# Editing a nanobody against an anti-sigma factor antagonist

The site on this Lachnospiraceae anti-sigma factor antagonist posed a problem of mixed chemistry. Its largely helical surface sets leucines and aromatic rings among charged and polar side chains, so a binder has to cover greasy patches while leaving the polar groups with partners or water.

Target sequence: MTVEKEQNGDTLIVKICGSVDANTANDLRSELIDEFDDVRLVHFNMKDMDYISSAGLRVILEVYQILEEKEGKLIIENVREEIRDIFELTGFPKYMEFRY

Starting nanobody: QVQLQESGGGLVQAGDSLRLSCAASGRSISDLTVGWFRQAPGKEREFVAASSEKTNYADSVKGRFTISRNNAKNTVYLQMNSLKPEDTAVYYCVASLLLGPIPTPDPELYLYWGQGTQVTVSS

In silico complex, binder last:
């Protein structure tokens, strides 16, 4: 699993590549934990993400919670069709915007 | 942020009933998925029950335990009937913001955990 980050102003774009599972979720968290001081909008680009487990979903929830406390926004982009049901079953679209 | 405080644990005999309470603060439980996990000594955390739009129960407690809530008091309850020695554990109140119509048994998706209350069922 690899993570690419780009910040433009108060917007952070995070590209996730590979699988986010119990073995890699902490790596994803570590890439993100200190990035929010002047960030109000986060985009997760999941075009090249093959899979996400509940451990990975927890990281997304933690990012959402941080942004919600500062009235920021989380956008999830390009989730592959074969894994979209994971997000639908959790109820994430109720709280964060999905773009396909 | 959500703070959770359990109460109502104790020592009971097999076949007895016990009611656990969980006081929530920081957010209304009407906006949350709320539930209970338990952990016996030397074992992994085990899903017990959770409440969202619908309820979900572990098979081991179905028909004996009932989760409920009082939104006006911001409190979650677990009514435990027909208790067995294998129900002995620390019981944790849990909550999260996001869990579909049927709440998940997966502990990873519960963001908030209480400190736990001990339930001991002697034979």
């Amino acid at each position: 699993m690899t993570v690419e980050k780009e910040q433009n102003g108060d917007t952070l774009i995070v590209k996730i590549c590979g699988s986010v599972d119990a073995n890699t979720a902490n790596d994803l968290r570590s890439e993100l934990i200190d990035e929010f001081d002047d960030v109000r909008l986060v985009h997760f680009n999941m075009k090249d993400m093959d899979y996400i487990s509940s451990a990975g979903l927890r990281v997304i929830l933690e990012v959402y919670q941080i942004l919600e406390e500062k009235e920021g926004k989380l956008i999830i982009e390009n989730v592959r069709e074969e894994i979209r049901d994971i997000f639908e079953l959790t109820g994430f679209p109720k709280y964060m915007e999905f773009r396909y | 942020q959500v703070q959770l405080q359990e109460s109502g644990g104790g020592l009971v005999q097999a076949g007895d009933s016990l009611r656990l309470s969980c006081a929530a603060s920081g957010r209304s439980i009407s906006d949350l998925t709320v539930g209970w996990f338990r952990q016996a000594p030397g074992k992994e955390r085990e899903f017990v029950a959770a409440s969202s739009e619908k309820t979900n129960y572990a098979d081991s407690v179905k028909g004996r335990f009932t989760i409920s809530r009082n939104n006006a008091k911001n409190t979650v309850y677990l009514q435990m009937n027909s208790l067995k020695p294998e129900d002995t554990a620390v019981y944790y109140c849990v909550a999260s913001l996001l869990l579909g119509p049927i709440p998940t048994p997966d502990p990873e998706l519960y963001l908030y955990w209480g400190q736990g209350t001990q339930v001991t069922v002697s034979s």

All structures and binding outcomes here were computed, and none was measured at the bench. Numbering is sequential along each chain rather than by an antibody scheme. Each mutant was made from the best nanobody so far, called the parent, and edits lay in CDR3 unless noted.

## L98D+L99I

Binder Leu98 grazed target Thr90, Gly91 and Tyr95, while Leu99 grazed only Thr90. Relative to the parent, L98D+L99I was predicted to reduce binding. The mutant could not be placed reliably on the target, and neither edit could be singled out.

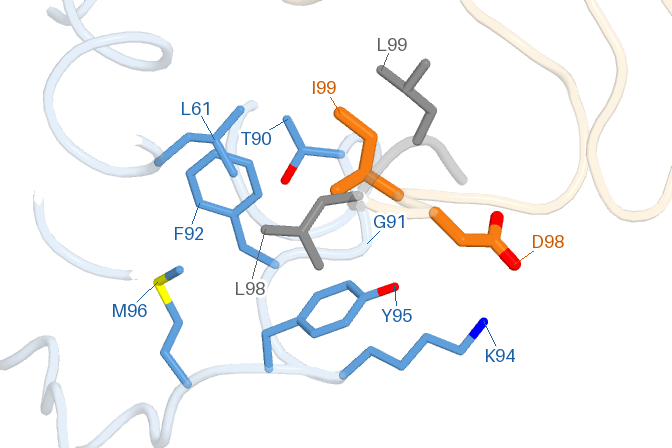
L98D+L99I near target Thr90, Gly91 and Tyr95, with old side chains gray, new ones orange and target residues blue. Here and below, any dashes link polar atoms that lie close in one sampled model; the description keeps to bonds found in a majority of the models.

## L99A

Binder Leu99 had only a light contact with target Thr90. Taken on its own, L99A appeared to strongly disfavor modelled binding. No dependable complex emerged. The leucine's bulk may have mattered more than its sparse contacts suggested.

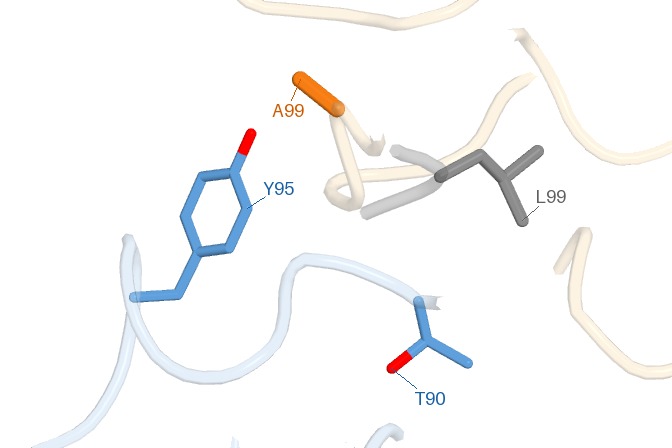
L99A beside target Thr90 and Tyr95.

## L109Y

Binder Leu109 rested against target Ser54 and Leu57. The predicted binding outcome for L109Y, compared with the parent, was a large loss. The mutant's placement was uncertain, but a rigid phenol ring may have been too big for the space beside this helix.

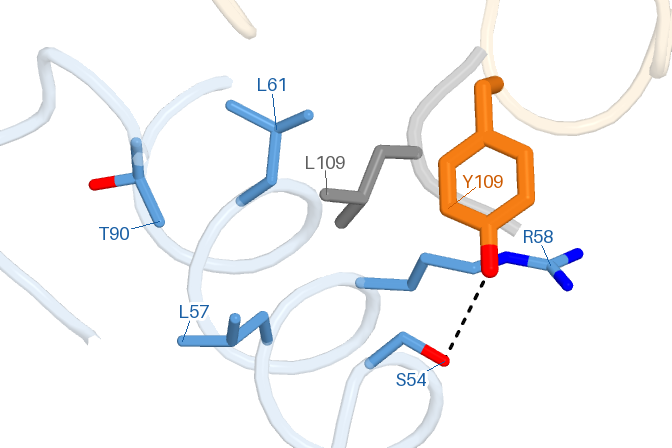
L109Y with target Ser54, Leu57, Arg58 and Leu61.

## E108P

Binder Glu108 lay against target Ser54 and made a backbone hydrogen bond to Arg58. The computed consequence of E108P was greatly weakened binding. No reliable pose resulted. Proline restricts the main chain and may have distorted the stretch that met Arg58.

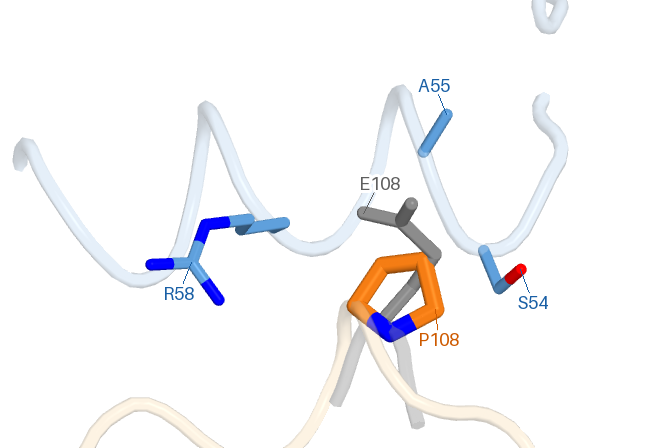
E108P near target Ser54, Ala55 and Arg58.

## L99E

This edit put a carboxylate in place of binder Leu99, which brushed target Thr90. With L99E, predicted binding suffered badly. There was no trustworthy complex to inspect, though this result and the alanine one together suggested a need for nonpolar bulk.

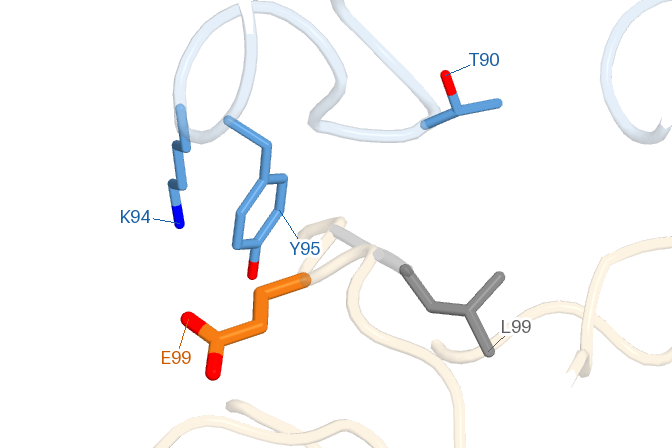
L99E with target Thr90, Lys94 and Tyr95.

## E108N

Binder Glu108, in contact with target Ser54 and Arg58, became a shorter, neutral amide. E108N was predicted to improve binding, and the mutant became the parent.

Asn108 kept the packing against Ser54 and the backbone bond to Arg58, and added a hydrogen bond to Ser54. Binder Leu109 lost its own packing against that serine. The shorter side chain probably suited the nearby hydroxyl, although removing the charge could also have helped.

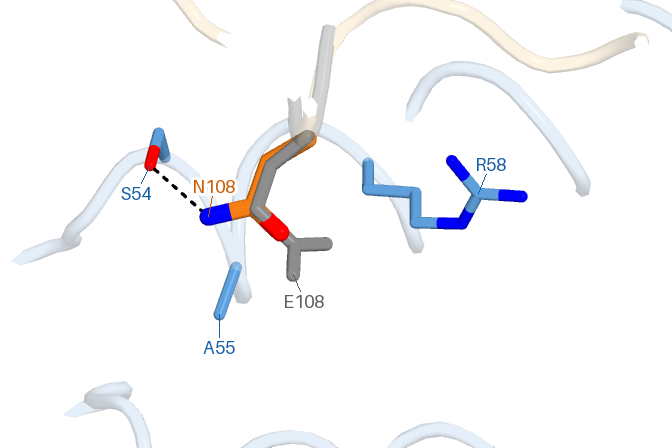
E108N beside target Ser54, Ala55 and Arg58.

## G100L

In the new parent, binder Gly100 only skimmed target Thr90 and Gly91. By itself, G100L appeared to disfavor computed binding.

Leu100 made little contact, merely brushing Thr90. Binder Leu98 gained packing against target Leu61, Phe92 and Tyr95 but lost its backbone bond to Tyr95, and binder Leu99 came off Phe92. The loop seemed to have shifted at a net cost.

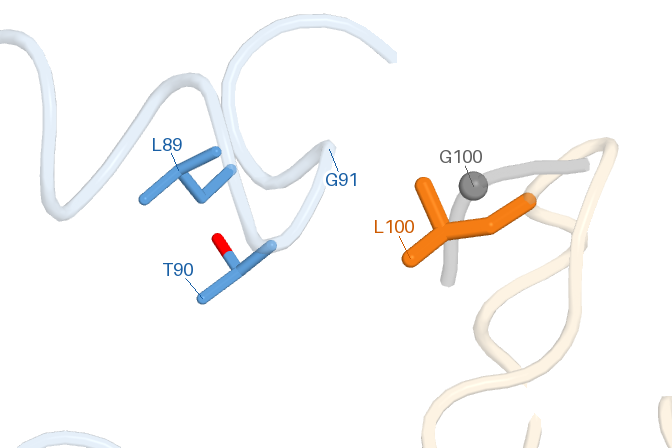
G100L near target Leu89, Thr90 and Gly91.

## L98K+G100L

Binder Leu98 made a backbone hydrogen bond to target Tyr95, and Gly100 lightly met Thr90 and Gly91. Against the parent, the expected binding outcome for L98K+G100L was a gain, and both edits were carried forward.

Lys98 made backbone bonds to target Lys94 and Tyr95, and Leu100 settled against Leu89 and Thr90. Binder Leu109 lost its packing on target Leu57. Since G100L alone had lost ground, L98K made the difference in this background, though it was never tried alone. Lysine's preference for water may have discouraged the inward packing seen with Leu98, preserving the backbone pairing.

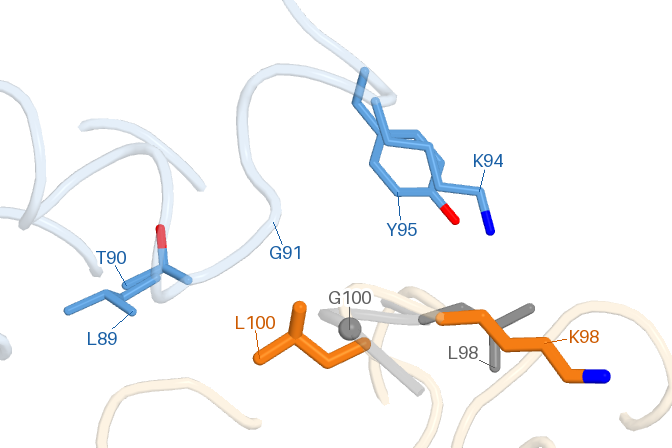
L98K+G100L with target Leu89, Thr90, Lys94 and Tyr95.

## L111F

Binder Leu111 sat against target Leu61 and Glu62. The modelled consequence of L111F was much weaker binding. Phe111 contacted target Arg58, Glu62 and Gln65 but no longer Leu61, so the ring apparently traded a hydrophobic partner for more polar surroundings.

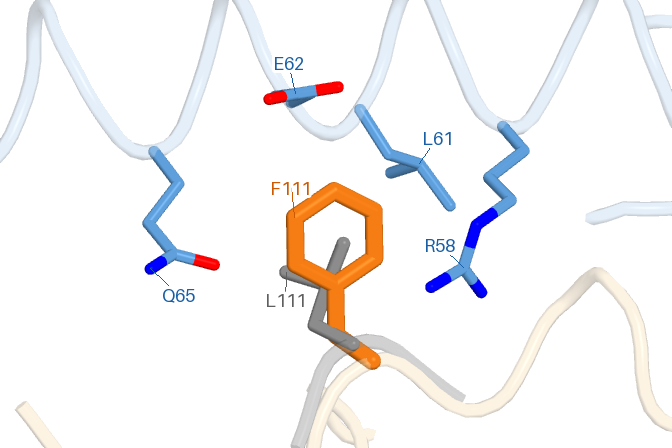
L111F among target Arg58, Leu61, Glu62 and Gln65.

## L99Q+N108E

Binder Leu99 now lay against target Phe92 and Tyr95, while Asn108 bonded to Ser54 and Arg58. Under L99Q+N108E, predicted binding suffered heavily.

Gln99 only grazed target Thr90, and Glu108 touched Ser54 with neither hydrogen bond. Backbone bonds from binder Gln1 to target Glu69 and from binder Lys98 to target Lys94 also disappeared. New packing by binder Leu97 and Leu109 evidently did not compensate, and either edit could have been responsible.

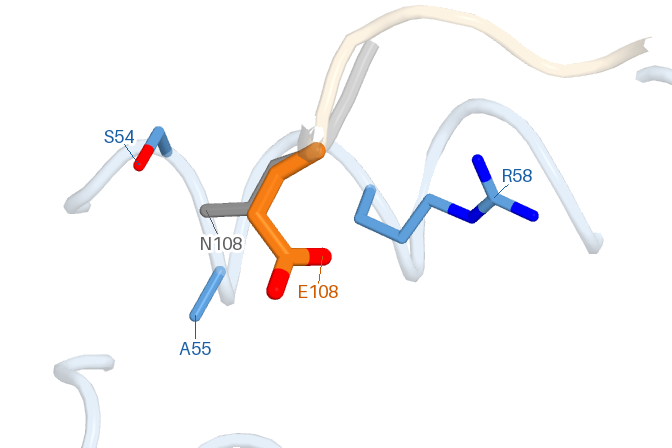
The N108E edit of this pair, near target Ser54, Ala55 and Arg58.

## R27N+L111I

Binder Arg27, in CDR1, formed a salt bridge with target Glu68, and Leu111 covered Leu61 and Glu62. Relative to the parent, R27N+L111I was predicted to reduce binding sharply. No credible pose was found. Removing the positive charge and changing the side chain's branching were both plausible causes.

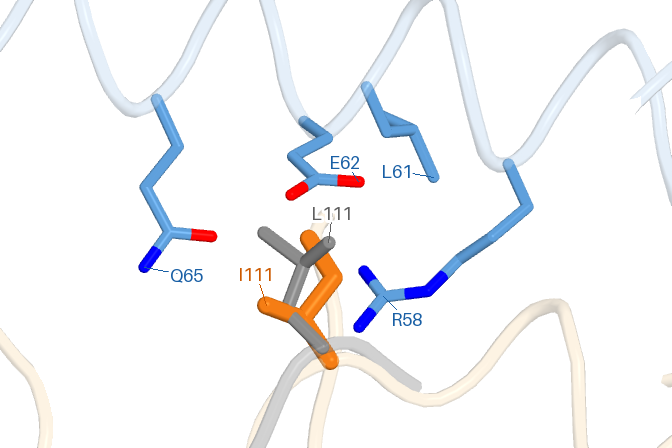
L111I with target Arg58, Leu61, Glu62 and Gln65.

## L109N

In this parent, binder Leu109 made only glancing contact with target Ser54, Leu57, Arg58 and Leu61. Taken alone, L109N appeared to strongly disfavor modelled binding. The complex was left uncertain. A polar amide may have been a poor neighbor for the target's leucines, or Leu109 may have supported the loop's shape.

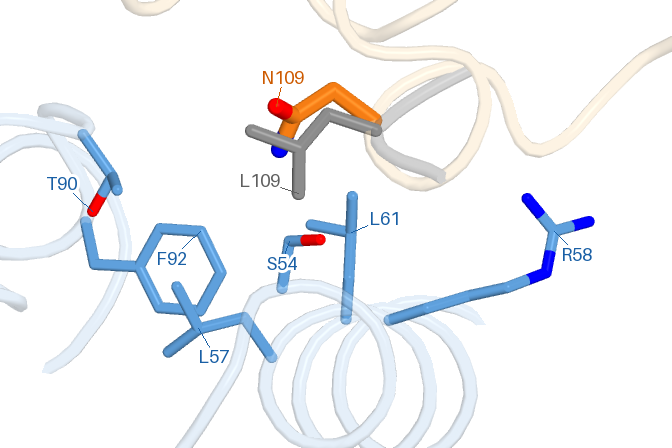
L109N laid onto the parent's pose, near target Ser54, Leu57, Arg58 and Leu61.

## P101L+N108E

Binder Pro101 had no persistent target contact, whereas Asn108 bonded to Ser54 and Arg58. The computed binding outcome for P101L+N108E was a large loss.

Leu101 likewise stayed off the target. Glu108 lay against target Ser54 and Ala55 and kept the Arg58 bond, but lacked the hydrogen bond to Ser54. Binder Lys98 lost its bond to target Lys94, while binder Gln1 gained one to Glu69. The missing bonds or a looser loop might explain the loss.

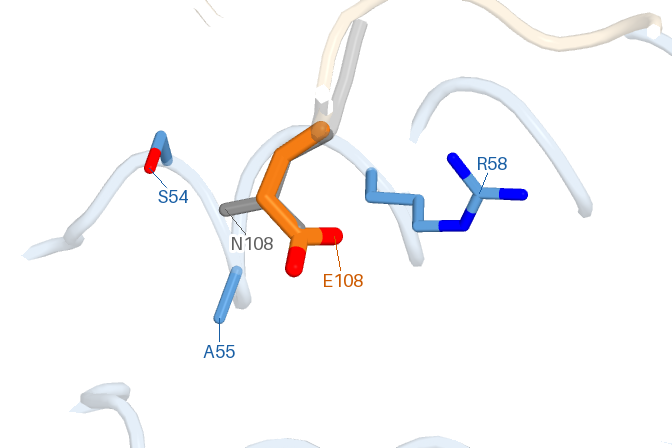
N108E from this mutant, beside target Ser54, Ala55 and Arg58.

## L97P+N108E

Binder Leu97 leaned on target Tyr64 and Tyr95, and Asn108 held Ser54 and Arg58. The predicted consequence of L97P+N108E was severely weakened binding. No convincing arrangement emerged. Proline could have cost both packing and backbone geometry, but its effect was not separable from that of N108E.

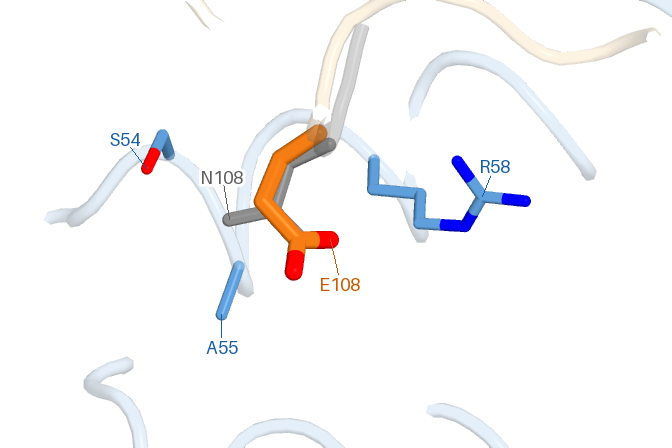
N108E with target Ser54, Ala55 and Arg58.

## L99Y+L100I

Binder Leu99 contacted target Phe92 and Tyr95, and Leu100 contacted Leu89 and Thr90. With L99Y+L100I, expected binding suffered greatly. The mutant had no well-defined placement. Both new side chains offered ample nonpolar surface, which hinted that shape mattered too.

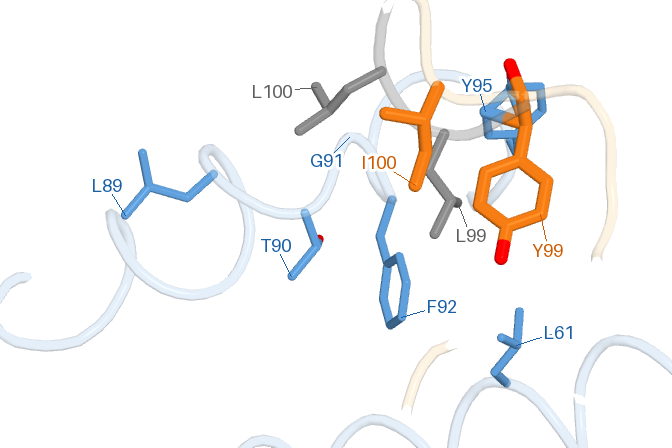
L99Y+L100I near target Leu89, Thr90, Phe92 and Tyr95.

## L99I

Binder Leu99, against target Phe92 and Tyr95, was swapped for its isomer. L99I was predicted to reduce binding steeply from the parent's level.

Ile99 met target Leu61, Thr90, Gly91 and Phe92 but left Tyr95, and binder Lys98 lost its backbone bond to target Lys94. Branching nearer the main chain probably displaced the loop, and the broader contact did not make up for it.

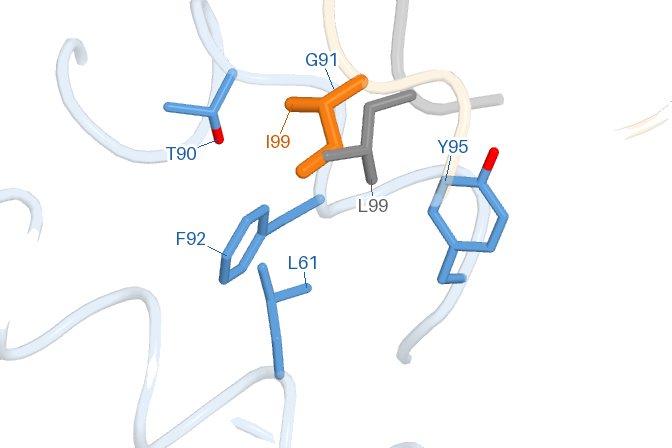
L99I among target Leu61, Thr90, Gly91, Phe92 and Tyr95.

## S96G+I102V

Neither binder Ser96 nor Ile102 touched the target consistently. Taken together, S96G+I102V appeared to favor computed binding, and both edits were kept.

Gly96 and Val102 made no lasting target contact either, but binder Leu99 gained packing against target Gly91, Leu109 against Leu61, and Leu111 against Arg58. The smaller residues may have let CDR3 settle closer, though neither edit could be credited alone.

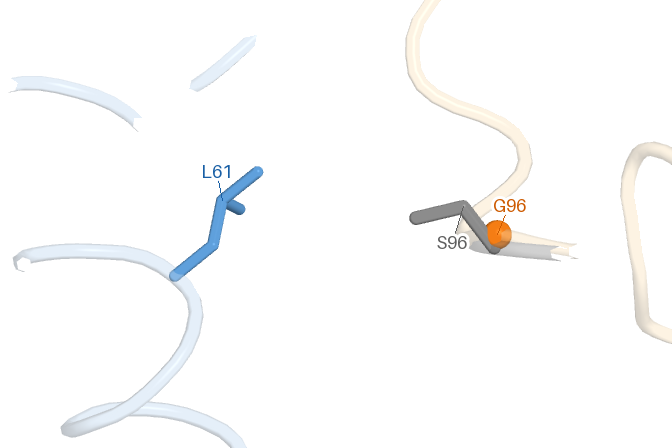
S96G with target Leu61.

## The resulting design and what the target wants

The best design carried S96G+L98K+G100L+I102V+E108N. It was predicted to bind far better than the start, with a confidently modelled interface.

Final nanobody: QVQLQESGGGLVQAGDSLRLSCAASGRSISDLTVGWFRQAPGKEREFVAASSEKTNYADSVKGRFTISRNNAKNTVYLQMNSLKPEDTAVYYCVAGLKLLPVPTPDPNLYLYWGQGTQVTVSS

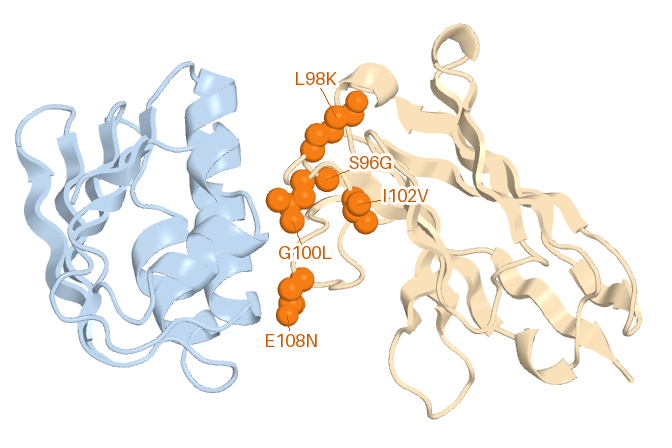
The whole final complex, with the target pale blue, the binder pale orange and side chains that differ from the start as orange spheres.

The predictions favor a CDR3 that presents leucines to the target: Leu97 to Tyr64 and Tyr95, Leu99 to Gly91, Phe92 and Tyr95, and Leu109 and Leu111 to Leu61. Binder Leu100, against target Thr90 and Gly91, is favored when paired with Lys98, which makes backbone bonds to target Lys94 and Tyr95.

Around this core, they favor a short, neutral amide at binder position 108 to hydrogen-bond with target Ser54. The final model also retains polar links from binder Gln1, Arg27, Asp106, Tyr110 and Tyr112 to target Glu69, Glu68, Ser54, Arg58 and Gln65, respectively, although none was tested in isolation. Off the interface, the smaller pair of binder Gly96 and Val102 is preferred.

The predictions argue against shrinking, charging or rebranching binder Leu99, against tyrosine or asparagine at 109, against phenylalanine at 111 and against proline at 108. On this surface, even a leucine with little visible contact may be hard to replace.